Interviewer: The target is a winged helix-turn-helix domain-containing protein from Micrococcaceae: MSNILMNRTRSQIVRFLLKNGPSTCGEIGAELQASTSTIRRQLNFLGNAGLVQRASNQFTASPENVQRQTDDFAATFHCPVMQQDGLAPMN

The starting binder is a nanobody, numbered sequentially along its chain: QVQLVESGGGLVQAGDSLRLSCAASGRTVTFIYMGWFRQAPGKERERVASIRVDSGITDYADSVKGRFTISRDNAKRTLYLQMNTLKPEDTAVYYCAAIAGFLSLYWGQGTQVTVSS

Computed backbone of the complex, before any changes:
Amino acid sequence: MSNILMNRTRSQIVRFLLKNGPSTCGEIGAELQASTSTIRRQLNFLGNAGLVQRASNQFTASPENVQRQTDDFAATFHCPVMQQDGLAPMN
Amino acid sequence: QVQLVESGGGLVQAGDSLRLSCAASGRTVTFIYMGWFRQAPGKERERVASIRVDSGITDYADSVKGRFTISRDNAKRTLYLQMNTLKPEDTAVYYCAAIAGFLSLYWGQGTQVTVSS
């Protein structure tokens, strides 16, 4: 099982939507220099994973669900804090 | 925009070494984690090596321990992967990945490494 954000285009789409708000497939494609068919396919993957919602011809990202997926991905780096004594906890 | 660009891939024979580079360009962003991932045909993308930028703590997949070394050049904002004693099973597209602050996950486009027997 792989994390849905282990893909360059999907990560770019999510970041774009979180920055710009509701956007059309065409607007996303123009920014990423990708075809609308490529973007629509990736939006379908993101929608099925619950990271993106469609309303009419616009798409929005769920900040809460994106945060959850990013946290899951960060856990795959397996780089724990070596010094935990006496200092503020790691974010 | 922030971009990660990998380089250094190629076709080599078993036993050879390669050094991959990942340069960060564009807007300056503070990375928290960086790492190398790879994806062989028909397989899921997997972590190869990772580094926590502030501490320098690293971790490696069991399959590459002792053969691969991740490192970073602070001055050049560049991540490296030194791959020694390459095996045919190391054949994959290698991706650089980085996590910056809130909700910021970045990927490069990948560089192909092919190891022939």

What does the site look like?

Designer: The structures are all computed, as is every effect, which comes from a model's rating of the interface and not from measurement. The target offers a hydrophobic patch around M6, F73 and F77, a helical stretch bearing R15, L18 and K19, and a loop from H78 to M82. The binder's framework residues F37 and W107 lie against the patch. CDR3 reaches both the patch and the R15 helix, while CDR1 and CDR2 approach F77 and the loop.

Interviewer: The first step pairs R52L in CDR2 with L103K in CDR3. What happens?

Designer: Predicted affinity decreases sharply. The binder's R52 only grazes target C79, whereas L103 rests against target L18, V66 and Q67. Lysine may bring an unwelcome charge to that largely nonpolar surface, but the variant cannot be placed reliably and neither edit is isolated.

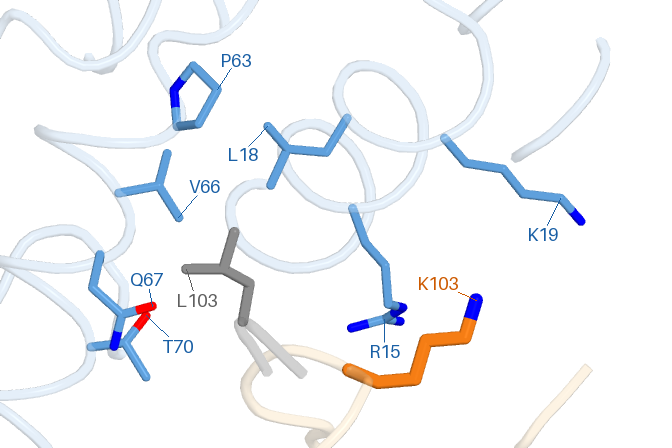
L103K laid onto the earlier pose near target L18, V66 and Q67, with the old side chain gray, the new one orange and target residues blue. These views use one predicted model apiece and draw its polar contacts as dashes; some don't hold up in repeat predictions, and the text doesn't count them.

Interviewer: What about G35I in CDR1 with I51W in CDR2?

Designer: The pair is predicted to be very damaging. In the baseline, G35 just brushes target F77, and I51 just brushes target C79. Both edits add bulk, which could crowd the interface or the nanobody's own fold, though there is no trustworthy pose to confirm that.

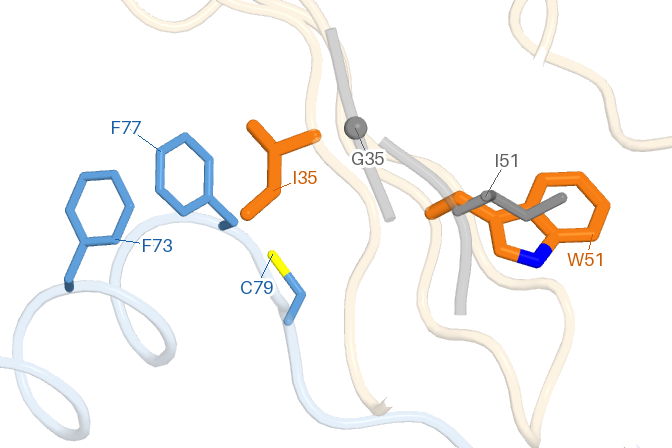
G35I and I51W with target F73, F77 and C79.

Interviewer: And D59F in CDR2 with I99M in CDR3?

Designer: Computed binding goes down. The binder's D59 lies against target H78, and I99 sits among target F73, A74 and F77. Losing a polar neighbor for the histidine could matter, as could losing a branched side chain in the patch. The new pose is too uncertain to decide.

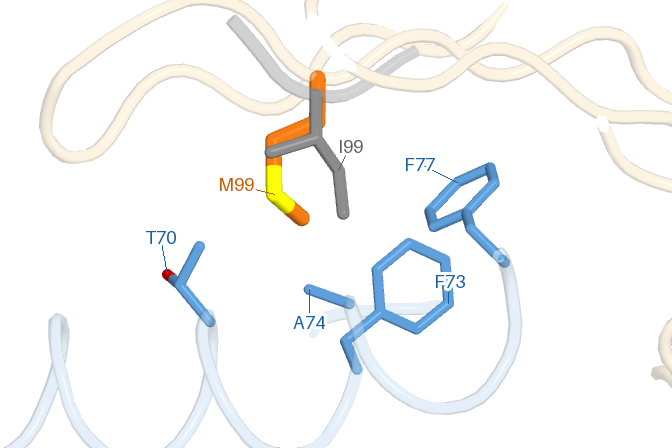
I99M with target T70, F73, A74 and F77.

Interviewer: How does F102L, in CDR3, fare alone?

Designer: It is predicted to be tolerated, with no real change, so the baseline stays. Leucine keeps phenylalanine's contact with target Q67 and adds a hydrogen bond from its backbone to target T70, while the binder's E44 loses one to target S2. The aromatic ring appears dispensable.

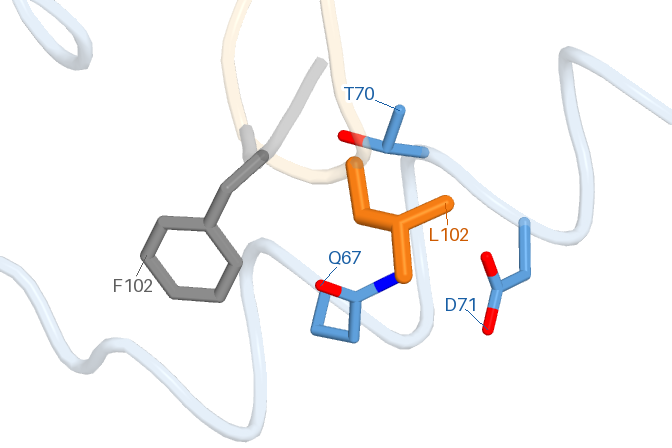
F102L with target Q67, T70 and D71.

Interviewer: The next step combines S50E in CDR2 and Y106N in CDR3.

Designer: That is far inferior by the score, and yields no dependable pose. The binder's S50 touches target F77 and hydrogen-bonds to its backbone, and Y106 leans on target R15. Glutamate may be too long and charged for the first role, or asparagine too small for the second.

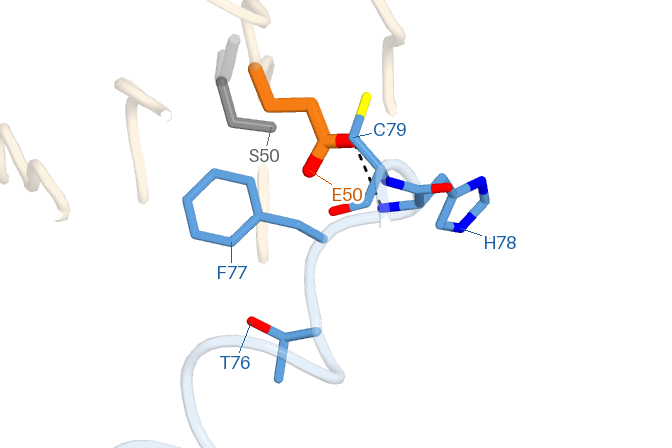
S50E with target T76, F77, H78 and C79.

Interviewer: What does F102D do?

Designer: Predicted affinity decreases. Aspartate makes no lasting contact where phenylalanine meets target Q67. The neighboring L103 also lets go of target L18 and V66, and E44 loses its bond to target S2. Since leucine is tolerated, a nonpolar side chain here probably helps seat this part of CDR3.

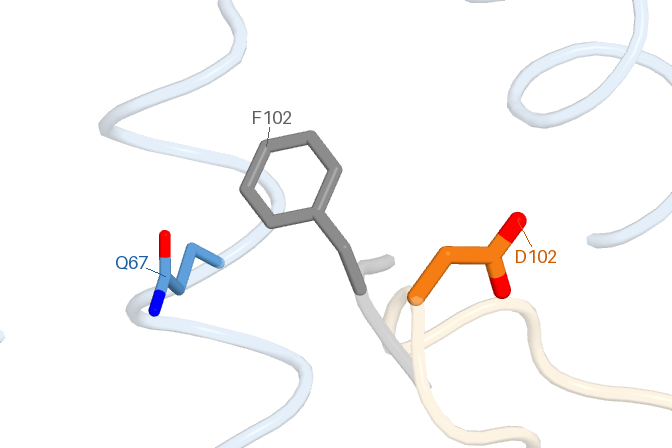
F102D with target Q67.

Interviewer: And Y33L, in CDR1?

Designer: Computed binding goes up, making this the new baseline. Tyrosine contacts target F77 and C79, whereas leucine contacts A74 and F77. The binder's R52 also gains target V81, though E44 loses its bond to S2. A smaller, purely hydrocarbon side chain may fit this edge of the patch more snugly.

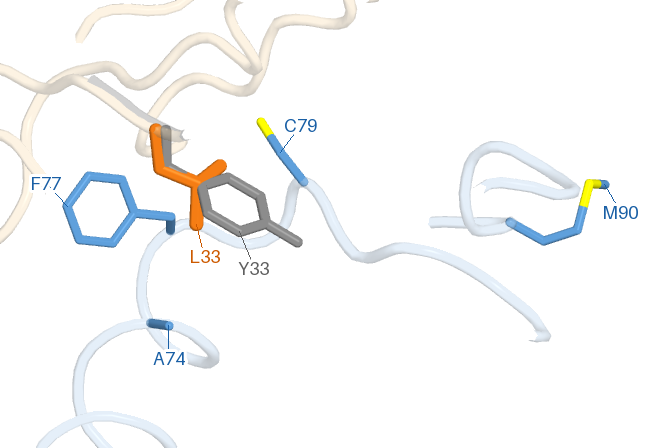
Y33L with target A74, F77 and C79.

Interviewer: What comes of L103M and S104G, adjacent in CDR3?

Designer: Together they are predicted to be advantageous, and both carry forward. The pose shifts, and position 103 trades target V66 and Q67 for R15 and K19, keeping L18 and bonding to R15 through its backbone. S104 has no steady contact, while glycine comes just within reach of target R15, V66 and T70.

The binder's I99 gains target T70, but R47 and S50 lose hydrogen bonds to target H78 and F77, and R52 leaves V81. Methionine's reach and glycine's flexibility may both help the loop settle against the helix.

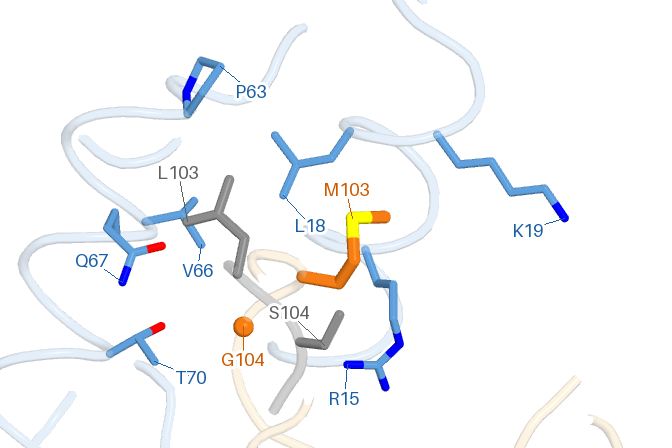
L103M and S104G with target R15, L18, K19, V66 and T70.

Interviewer: How about G35W with F102T?

Designer: Computed binding goes down steeply, and no convincing pose emerges. The baseline's G35 has no steady target contact, and F102 rests on target Q67. This is another poor result involving bulk at 35, but the small, polar threonine could also be responsible.

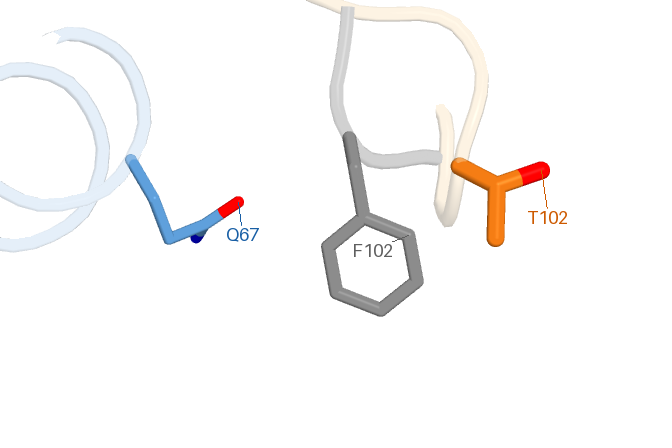
F102T laid onto the earlier pose beside target Q67.

Interviewer: Now T28S in CDR1, together with I99M?

Designer: The variant is inferior by the score. Position 28 makes no steady target contact with either side chain. At 99, methionine keeps target T70 and A74 but loses F73, and the binder's M103 slips off target L18. That suggests isoleucine's shape suits the patch better, although I99M is not tested alone.

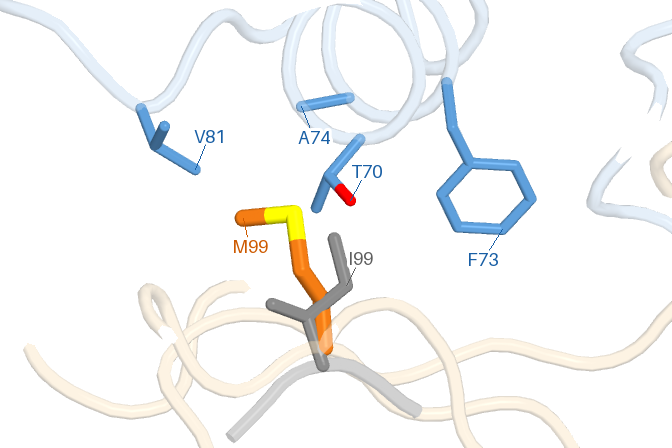
I99M with target T70, F73 and A74.

Interviewer: What is the effect of S55R in CDR2 with L105P in CDR3?

Designer: Predicted affinity increases greatly, and the pair joins the baseline. Position 55 goes from no steady contact to a glancing one with target M82. Proline retains leucine's contacts with target L5 and F73 and its backbone bond to R15, and rests against target S11 instead of hydrogen-bonding to it.

The pose shifts again: the binder's R47 and S50 recover their bonds to target H78 and F77, and I99 trades target T70 for F77. Proline may stiffen CDR3 in a useful shape, but its share cannot be separated from arginine's.

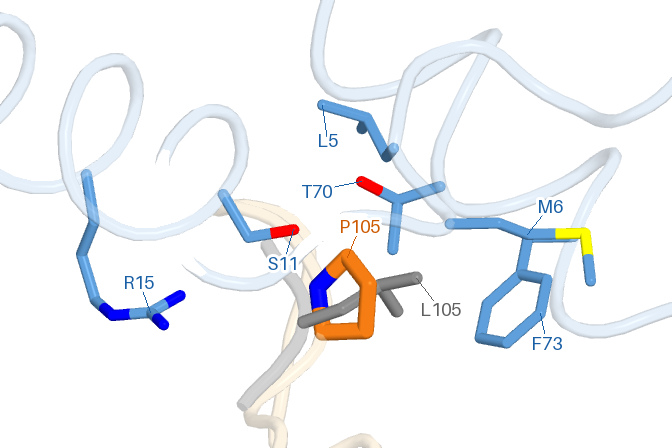
L105P with target L5, S11, R15 and F73.

Interviewer: And R55G with P105F, at those same positions?

Designer: By the score, that is much inferior. It removes the arginine near target M82 and the proline nestled among target L5, S11 and F73. Phenylalanine may be too large for a space that accepts leucine and proline, though without a credible pose that remains a guess.

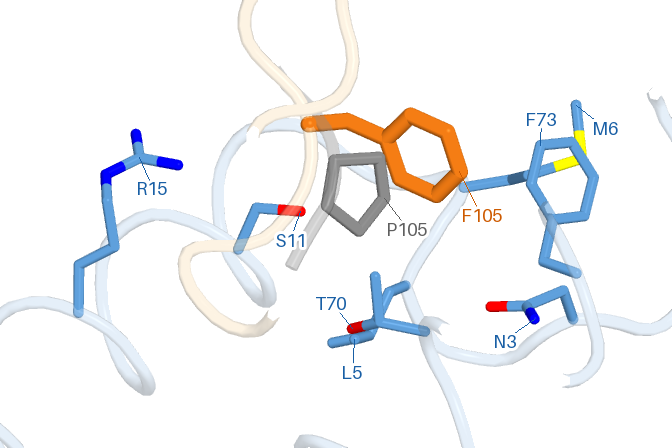
P105F with target L5, S11, R15 and F73.

Interviewer: What about I51V with Y106K?

Designer: The combination is predicted to be damaging. Valine, like isoleucine, hardly reaches target C79. Lysine touches target R15 as tyrosine does, but sets one positive charge beside another. The binder's M103 and P105 lose their backbone bonds to R15, and M103 its packing there, while W107 gains a bond to target S11. Repulsion is a plausible cause.

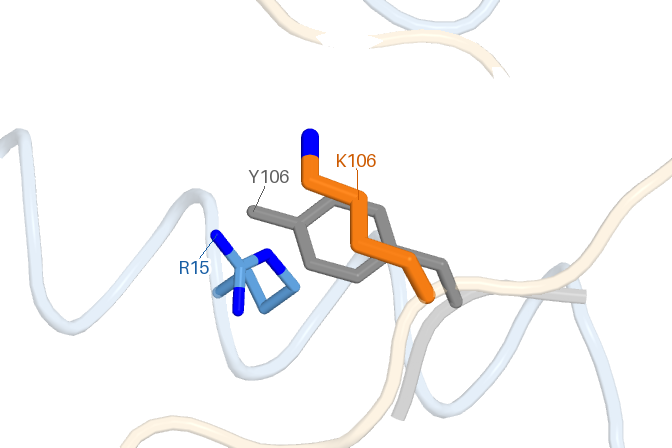
Y106K with target R15.

Interviewer: How does F102L behave on the present baseline?

Designer: Predicted affinity is essentially unchanged, and the edit is not kept. Either side chain lies against target Q67, although with leucine the binder's M103 loses its backbone bond to target R15. Again, the two hydrophobic residues seem roughly interchangeable.

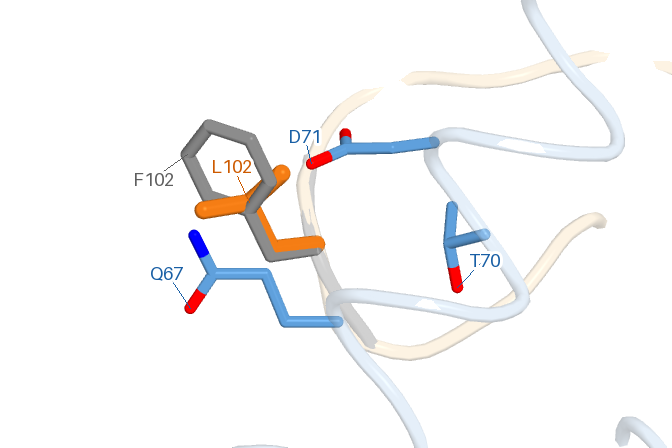
F102L with target Q67, T70 and D71.

Interviewer: And S50T with R52N, both in CDR2?

Designer: Computed binding holds about level, so the baseline stands. Threonine preserves serine's contact with target F77 and the bond to its backbone, as another small hydroxyl side chain might. At 52, arginine's packing against target V81 gives way to a hydrogen bond from asparagine to the backbone of target P80.

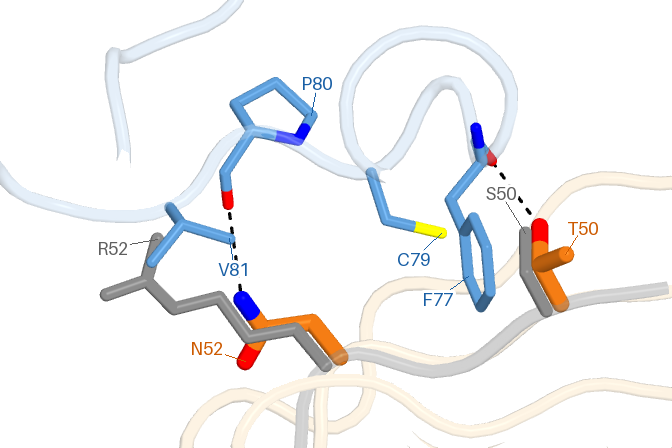
S50T and R52N with target F77, P80 and V81.

Interviewer: What happens with G104W and Y106E?

Designer: Predicted affinity decreases by a wide margin. Tryptophan contacts target V14, R15 and L18, and glutamate replaces tyrosine's packing with a salt bridge to R15. The binder's R47 also packs against target H78. However, the backbone bonds from G104 to target R15 and T70 disappear, M103 leaves R15, and F102 leaves target Q67. The new contacts seem to come at the expense of the loop's close fit.

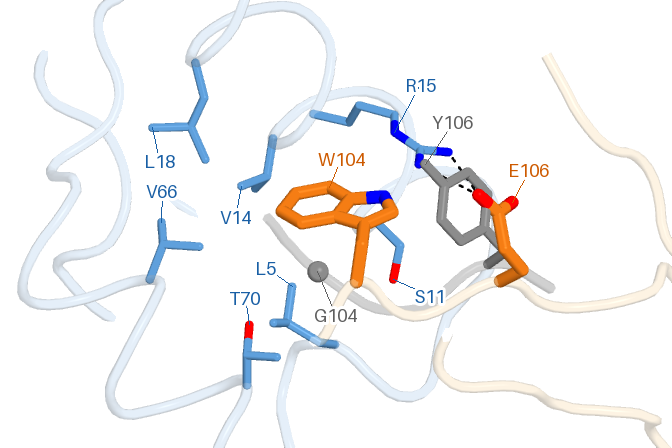
G104W and Y106E with target V14, R15, L18 and T70.

Interviewer: Which design comes out best overall?

Designer: The one carrying Y33L, S55R, L103M, S104G and L105P. It is far superior to the start by the score, and its interface is predicted with confidence.

Its sequence is: QVQLVESGGGLVQAGDSLRLSCAASGRTVTFILMGWFRQAPGKERERVASIRVDRGITDYADSVKGRFTISRDNAKRTLYLQMNTLKPEDTAVYYCAAIAGFMGPYWGQGTQVTVSS

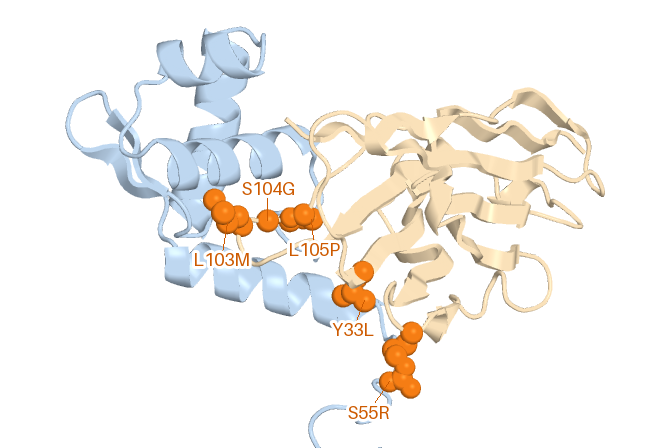
The final complex, with the target pale blue, the binder pale orange and side chains that differ from the start as orange spheres.

Interviewer: So what does this target want from a binder?

Designer: The predictions favor hydrophobic cover over target M6, F73, A74 and F77, supplied by the binder's L33, F37, I99 and W107. They also favor a CDR3 that presents its backbone to target R15, with flexible methionine at 103, glycine at 104 and compact proline at 105, flanked by tyrosine at 106. Position 102 takes phenylalanine or leucine. Near target F77 and H78, a small hydroxyl side chain at 50 and arginine at 47 provide hydrogen bonds. Arginine at 55 accompanies the largest gain, though its slight contact explains little.

Aspartate at 102 is predicted to hurt by itself. The other warnings come from paired edits and are less certain: bulk at 35, large aromatics at 51, 104 or 105, methionine at 99, lysine at 103, glutamate at 50, and asparagine or either charge at 106. Around target R15, the predictions favor preserving the loop's backbone hydrogen bonds, even over gaining a salt bridge.